The nanobody covers a varied surface on its target, a CENP-V/GFA domain-containing protein from Pseudomonadota: a proline-rich stretch near the N-terminus, a largely hydrophobic patch of strands, a charged loop and an acidic C-terminal tail.

Target sequence: MAFEANREMPPVVPCHCTQCRKWSGHFWAATSVAMADFRLVRDEGLRWFRASDTASRGFCALCGSSLSWKPDGRDRMSFSPGAVDGPTGLATGHHIFMDEAGDYCRVSDGTPHYPGDDEA

Starting nanobody: EVQLQESGGGLVQAGGSLRLSCAASGRGSSFSVMGWFRQAPGKEREFVAEIRRHDGYAYYADSVKGRFTISRDNAKNTVYLQMNSLKPEDTAVYYCAAIRSIFGAFDYWGQGTQVTVSS

Numbering runs sequentially along each chain rather than following an antibody scheme. All structures here are modeled, and every outcome is a prediction drawn from them, not a measurement. Each variant is compared with the parent, the best design so far. Changed residues always belong to the binder, and the residues they touch to the target.

## Variant 1

Tyr57 in CDR2 lies against the target's Glu8 and Pro10 and hydrogen-bonds to the Glu8 backbone. Is Y57F predicted to bind better, worse or the same?

Better, and it becomes the parent. Phe57 gives up the hydrogen bond but adds contact with Met9 and Arg76, while the binder's Tyr59 reaches Asp75. Broader packing probably suits this proline-rich stretch more than a hydroxyl does.

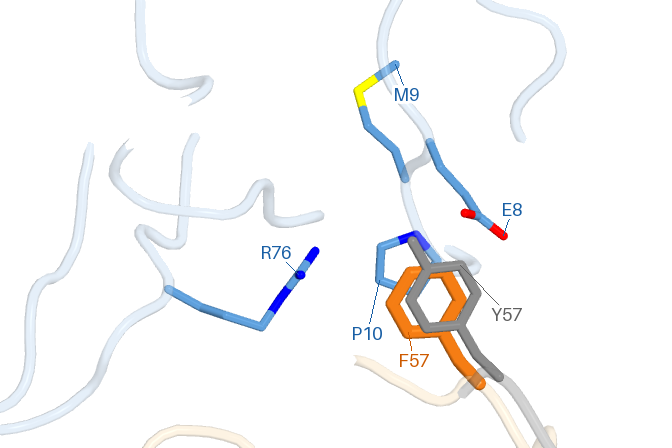
Y57F beside the target's Glu8, Met9, Pro10 and Arg76, with the old side chain gray, the new one orange and target residues blue. The close-ups each come from a single predicted structure, whose polar contacts are dashed; the text counts only contacts that most of the models share.

## Variant 2

In CDR2, Glu50 forms a salt bridge with the target's Arg74, Asp55 touches Pro11, and Tyr59 meets Ala34, Asp75 and Arg76. True or false: E50P+D55M+Y59R is expected to favor binding.

False; it is predicted to be far worse, with no reliable bound structure. Proline cannot keep the salt bridge, and Arg59 might repel the target's Arg76.

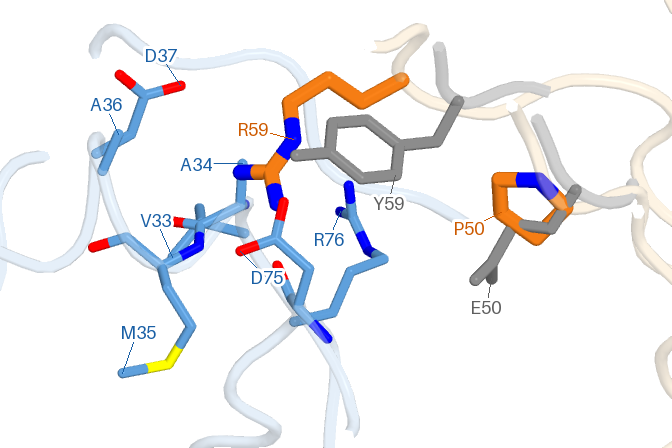
Y59R and E50P laid onto the parent's pose, near the target's Ala34, Asp75 and Arg76.

## Variant 3

In CDR3, Ile99 rests on the target's Arg74, Ser101 hydrogen-bonds to Asp117, and Gly104 grazes Pro71 and Arg74. What is the predicted verdict on I99V+S101G+G104D?

About neutral, so the parent stays. Val99 keeps its contact, but Gly101 loses the hydrogen bond. Asp104 bonds to Arg74 through its backbone while placing negative charge near Asp117. Gains and losses may cancel.

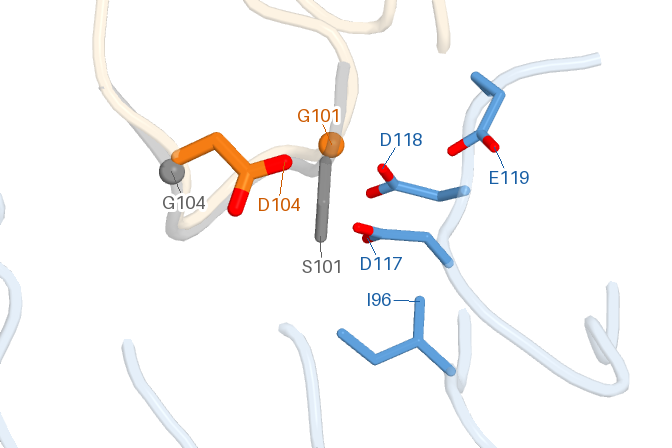
G104D and S101G near the target's Asp117, Asp118 and Glu119.

## Variant 4

Arg53 in CDR2 bonds to the backbone of the target's tail, and Tyr59 to Asp75. Phe103 in CDR3 nestles among Val13, Cys15, Ala30, Trp69, Ser78 and Ile96. Should R53S+Y59F+F103K bind better, worse or the same?

Worse, by prediction. Ser53 makes no lasting contact, Phe59 keeps only Arg76, and Lys103 brings a charge into the hydrophobic pocket, near the target's Arg57. Any of these could contribute.

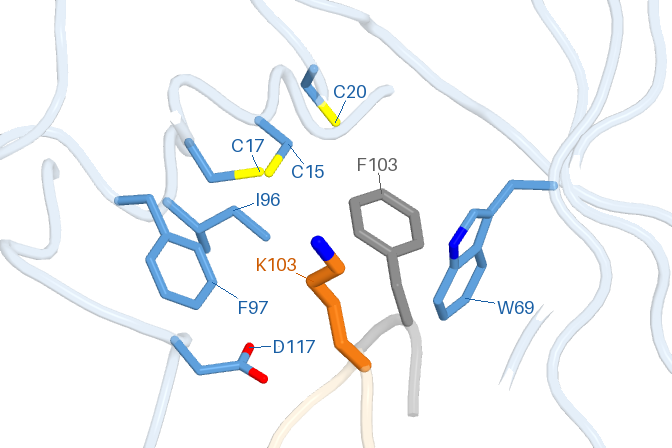
F103K among the target's Cys15, Trp69, Ile96 and Asp117.

## Variant 5

Asp55 touches the target's Pro11, Phe103 fills the Trp69 pocket, and Phe106 in CDR3 leans on Arg74. True or false: D55N+F103L+F106W should favor binding.

False; predicted binding is far worse, and no convincing complex emerges. Leucine may underfill the pocket, or tryptophan may crowd Arg74, but the changes cannot be separated.

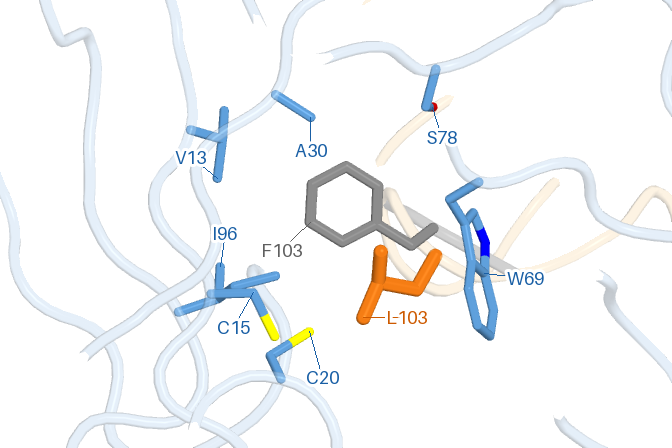
F103L among the target's Val13, Ala30, Trp69 and Ile96.

## Variant 6

His54 in CDR2 contacts the target's His94, Tyr114 and Asp118, Phe57 covers Glu8 through Pro10, and Ile102 in CDR3 holds Asp118. What is the computed verdict on H54R+F57Y+I102L?

Detrimental. Arg54 keeps only His94 and Tyr114, Leu102 shifts to Val13, Arg74 and Asp117, and the binder's Ser32 and Arg53 lose their bonds to Asp118. A rearranged tail may cost something, as may undoing Y57F.

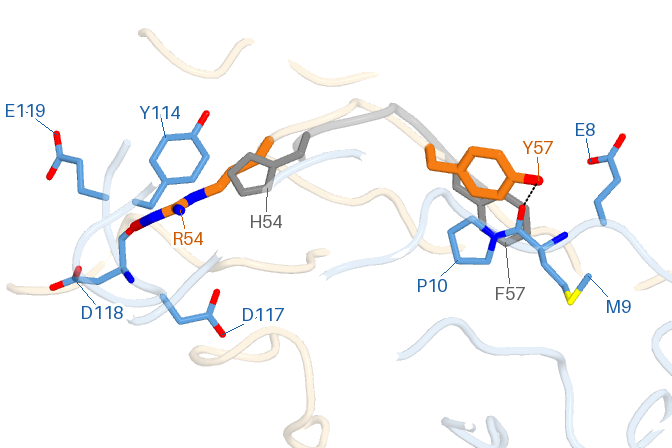
H54R and F57Y with the target's Met9, Pro10, Tyr114 and Asp118.

## Variant 7

Ser32 in CDR1 hydrogen-bonds to the target's Asp118, Glu50 pairs with Arg74, and Tyr59 bonds to Asp75. Is S32N+E50I+Y59F expected to be better, worse or the same?

Far worse, with no dependable placement in the model. Neither Ile50 nor Phe59 offers the charged loop a polar side chain, a plausible cause.

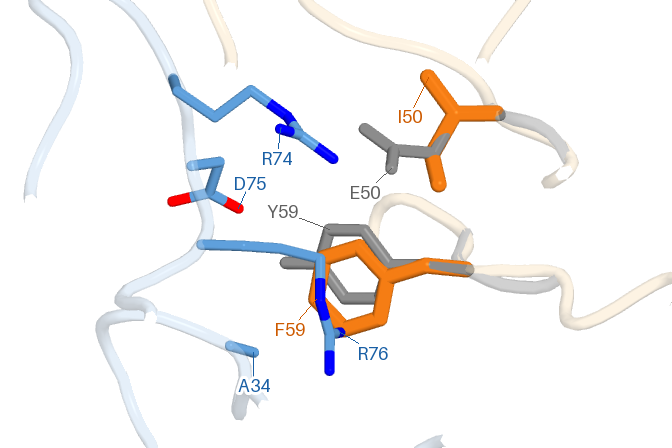
Y59F and E50I laid onto the parent's pose, by the target's Arg74, Asp75 and Arg76.

## Variant 8

Ser32 and Arg53 bond to the target's acidic tail, and Arg100 in CDR3 forms a salt bridge with its Glu119. True or false: S32R+R53K+R100L is predicted to favor binding.

False; it is expected to disfavor binding strongly, and the binder's position becomes uncertain. Leucine forfeits the salt bridge, and arginine may not fit where serine does.

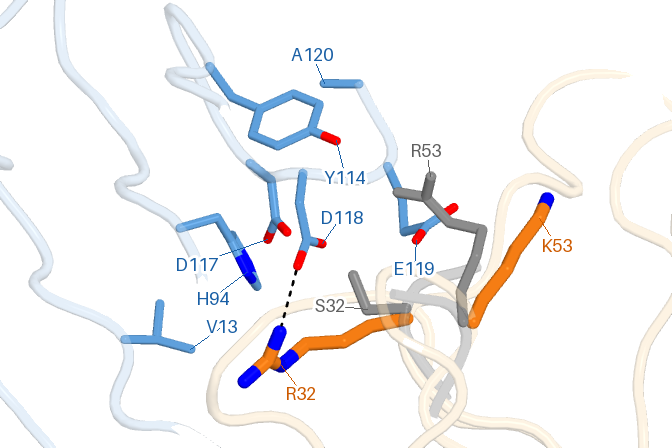
S32R and R53K near the target's Asp117, Asp118 and Glu119.

## Variant 9

Arg53 lies along the target's Glu119 and Ala120, Phe57 on Pro10, and Tyr59 against Ala34, Asp75 and Arg76. What verdict is expected for R53K+F57I+Y59L?

Strongly detrimental, with no credible complex predicted. Aliphatic side chains may not replace the broad faces of the rings, and lysine has less hydrogen-bonding capacity than arginine.

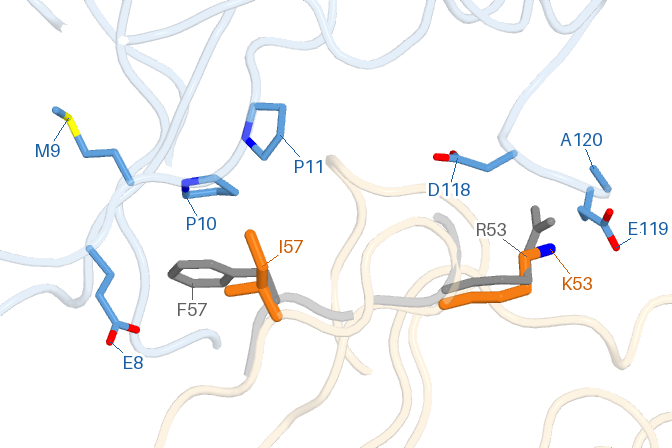
R53K and F57I with the target's Met9, Pro10, Asp118 and Glu119.

## Variant 10

Ser30 in CDR1 brushes the target's Glu119 and Ala120, while Asp55 and Phe57 lie on the proline-rich stretch. Does S30I+D55I+F57L model as better, worse or the same?

Far worse, without a trustworthy bound arrangement. Since Phe57 is nonpolar too, shape may matter here beyond hydrophobicity, though the other changes cloud that inference.

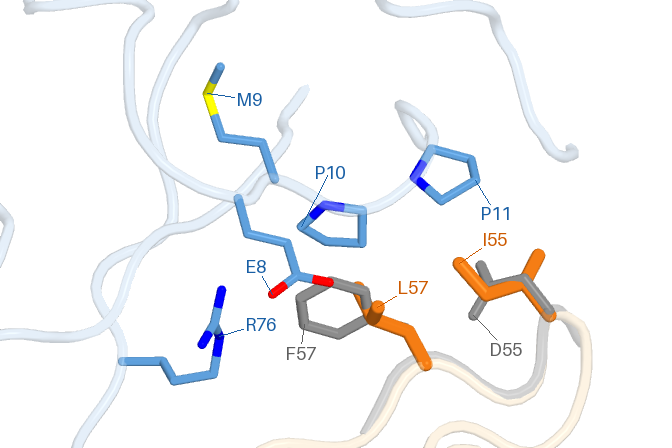
F57L and D55I laid onto the parent's pose, by the target's Pro10, Pro11 and Arg76.

## Variant 11

Ser30 skims the target's tail, Ile102 holds Asp118, and Phe103 occupies the Trp69 pocket. True or false: S30K+I102Y+F103V should favor binding.

False; predicted binding falls sharply, and the model finds no firm placement. Valine probably leaves much of the pocket empty, and tyrosine may be too bulky next door.

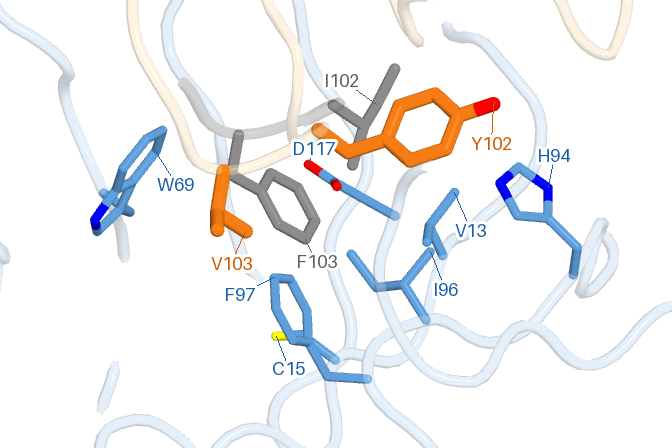
F103V and I102Y among the target's Val13, Trp69, Ile96 and Asp117.

## Variant 12

Ser30 sits at the edge of the target's tail, Ser32 bonds to Asp118, and Phe57 covers Pro10. What is the modeled verdict on S30G+S32R+F57L?

Strongly detrimental, again with an unreliable complex. Crowding at position 32 or loss of the ring at 57 could be responsible.

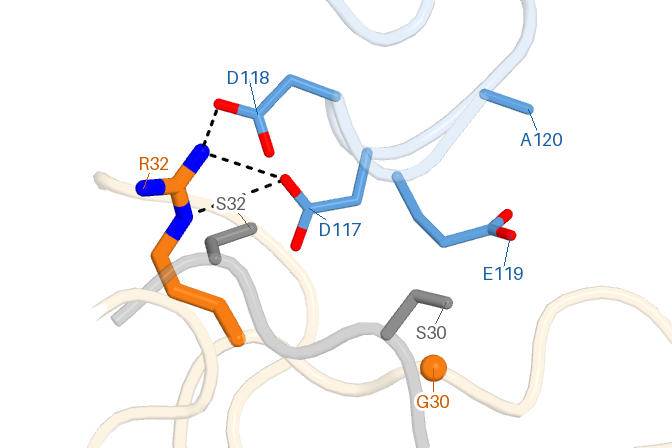
S32R and S30G beside the target's Asp118, Glu119 and Ala120.

## Variant 13

Gly28 in CDR1 hardly reaches the target's Glu119, His54 hydrogen-bonds to Tyr114 and the Asp118 backbone, and Tyr59 bonds to Asp75. Is G28R+H54V+Y59H predicted to be better, worse or the same?

Better, and all three changes carry forward. Arg28 forms a salt bridge with Glu119, and His59 bonds to both Asp75 and Arg76. Val54 keeps the packing without the hydrogen bonds, while the binder's Arg53 now bonds to Tyr114. The new polar pairings may explain the gain, but none is tested alone.

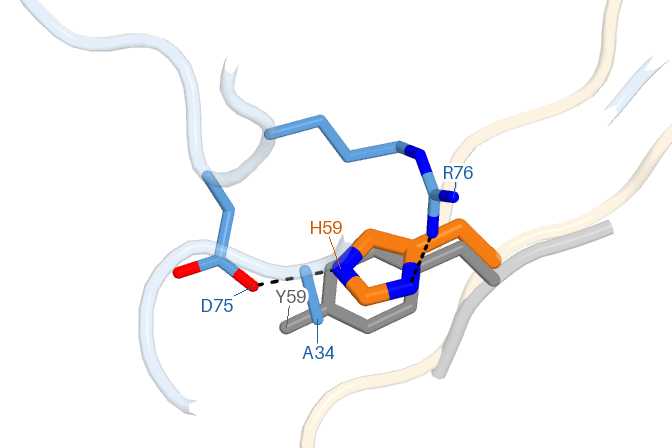
Y59H beside the target's Ala34, Asp75 and Arg76.

## Variant 14

Arg100 packs against the target's Glu119 and forms a salt bridge with it. True or false: R100Y is expected to favor binding.

False; it is predicted to disfavor binding. Tyr100 manages a hydrogen bond to Glu119, but the binder's Arg53 loses its bond to Tyr114 and His59 its packing on Asp75. This lone change suggests that the acidic tail prefers a positive partner to a neutral donor.

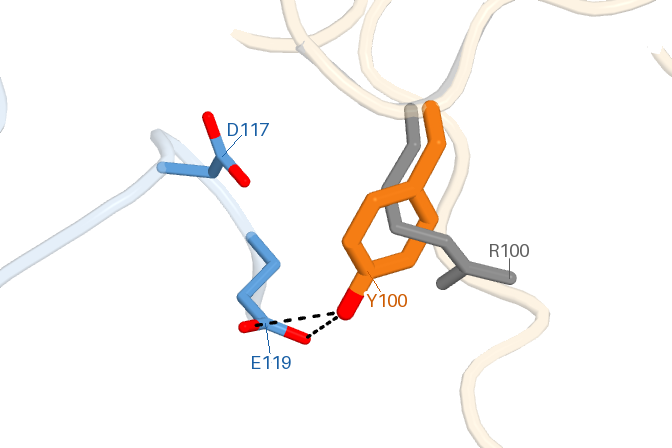
R100Y near the target's Asp117 and Glu119.

## Variant 15

Arg53 and Arg100 engage the target's tail, and Phe57 lies between Pro10 and Arg76. What is the predicted verdict on R53L+F57K+R100E?

Strongly detrimental; no convincing bound structure appears. Glu100 would face the target's Glu119 and Lys57 its Arg76, so repulsion is a likely contributor.

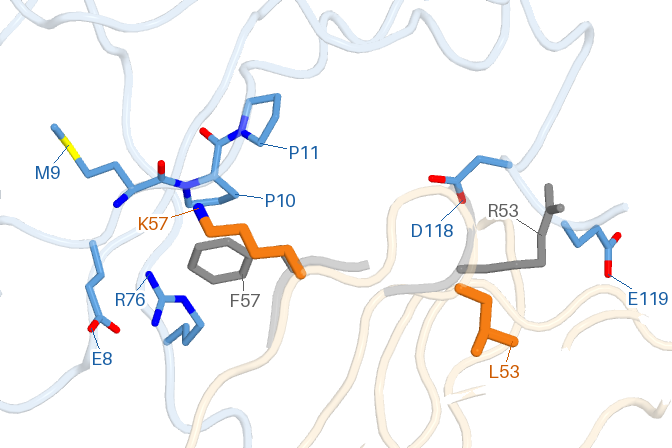
F57K and R53L laid onto the parent's pose, near the target's Pro10, Arg76 and Glu119.

## Variant 16

In CDR3, Ser101 hydrogen-bonds to the target's Asp117, Ile102 touches Val13, Asp118 and Arg74, and Asp107 has no stable contact. Should S101N+I102V+D107A bind better, worse or the same?

Better, by prediction, and it becomes the parent. Asn101 keeps the Asp117 bond, Val102 adds a backbone bond to Asp118, and Ala107 stays clear of the target. The contacts change too little to explain much; a snugger loop or less negative charge near the tail may help.

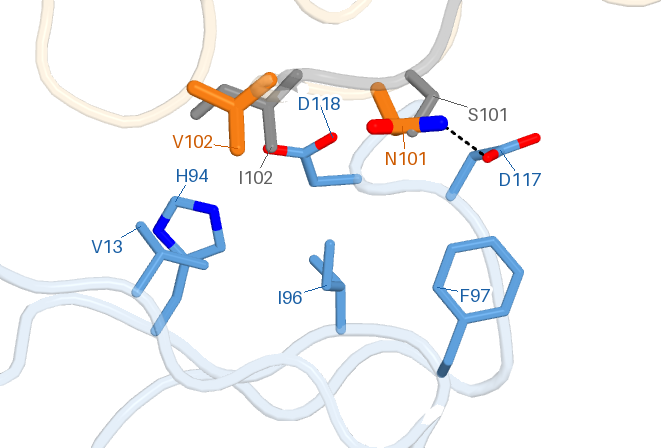
I102V and S101N near the target's Val13, Asp117 and Asp118.

## Variant 17

Asp55 rests against the target's Pro11. True or false: D55M should favor binding.

False; it is predicted to disfavor binding. Met55 makes no lasting contact, although a nonpolar side chain might seem to suit proline. Aspartate may also help shape the CDR2 turn, which contacts alone cannot show.

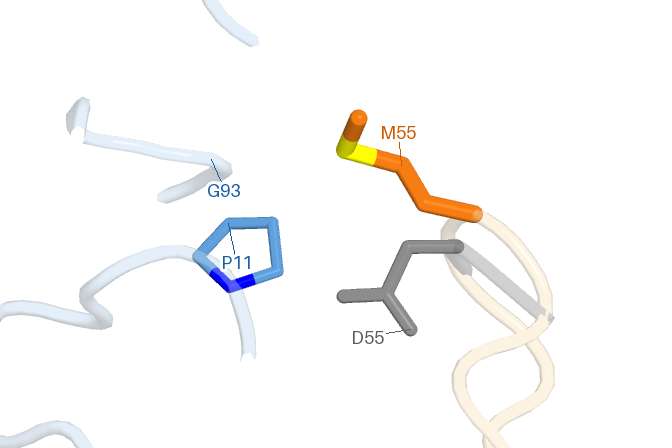
D55M near the target's Pro11 and Gly93.

## Variant 18

Ser30 now shares a backbone hydrogen bond with the target's Ala120, Glu50 pairs with Arg74, and Asp55 touches Pro11. What is the computed verdict on S30K+E50D+D55Y?

Strongly detrimental, leaving the binder's placement in doubt. The shorter Asp50 may not reach Arg74, and losing Asp55 probably adds to the cost.

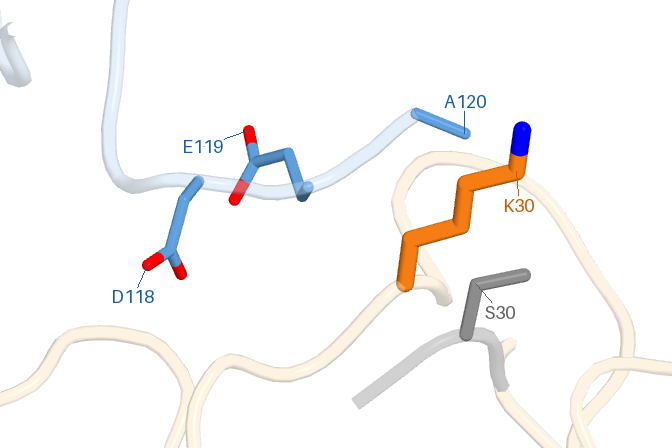
S30K beside the target's Asp118, Glu119 and Ala120.

## Variant 19

Ser32 bonds to the target's Asp118, Val54 packs against His94 and Tyr114, and Phe106 leans on Arg74. Is S32R+V54T+F106D expected to be better, worse or the same?

Far worse, with no reliable complex predicted. Every variant carrying S32R fares this way, hinting at limited room, though it never appears alone. Asp106 also removes a ring from against Arg74.

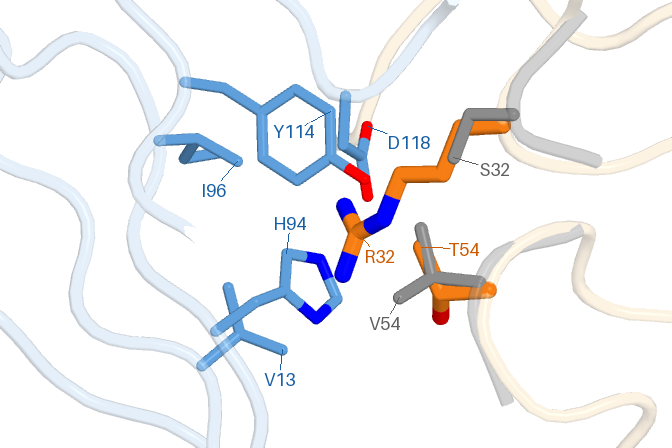
S32R and V54T laid onto the parent's pose, near the target's His94, Tyr114 and Asp118.

## The design and its target

The best design is variant 16, carrying G28R+H54V+Y57F+Y59H+S101N+I102V+D107A. It is predicted to bind far better than the start, with a confidently modeled interface.

Final nanobody: EVQLQESGGGLVQAGGSLRLSCAASGRRSSFSVMGWFRQAPGKEREFVAEIRRVDGFAHYADSVKGRFTISRDNAKNTVYLQMNSLKPEDTAVYYCAAIRNVFGAFAYWGQGTQVTVSS

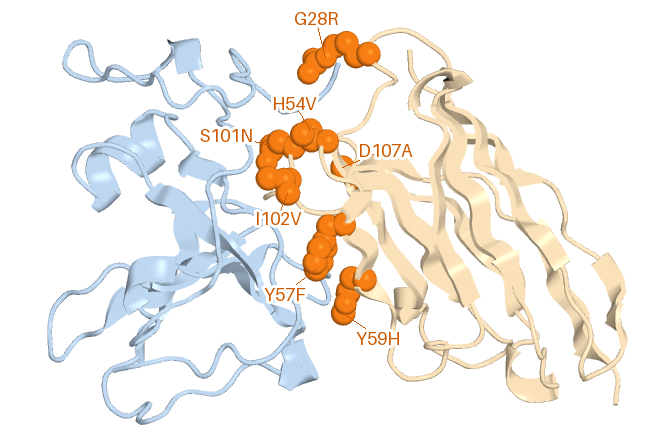
The whole final complex, with the target pale blue, the binder pale orange and side chains that differ from the start as orange spheres.

Along the target's acidic tail, Asp117 to Glu119, the predictions favor arginines at binder positions 28, 53 and 100, with small polar partners such as Ser32 and Asn101. Compact valines at 54 and 102 fit alongside. The hydrophobic pocket around the target's Trp69 appears to want the full ring of Phe103.

On the proline-rich stretch, the models prefer the binder's Phe57 to tyrosine and Asp55 to methionine. At the charged loop, they favor the binder's Glu50 and Phe106 against Arg74, and a hydrogen-bonding ring, His59, against Asp75 and Arg76.

Single changes support only the preferences at 55, 57 and 100; the rest are inferred from combinations. With that caution, the predictions argue against bulk at 32, replacing Glu50, non-aromatic residues at 57, 59 or 103, and removing positive charge that faces the tail.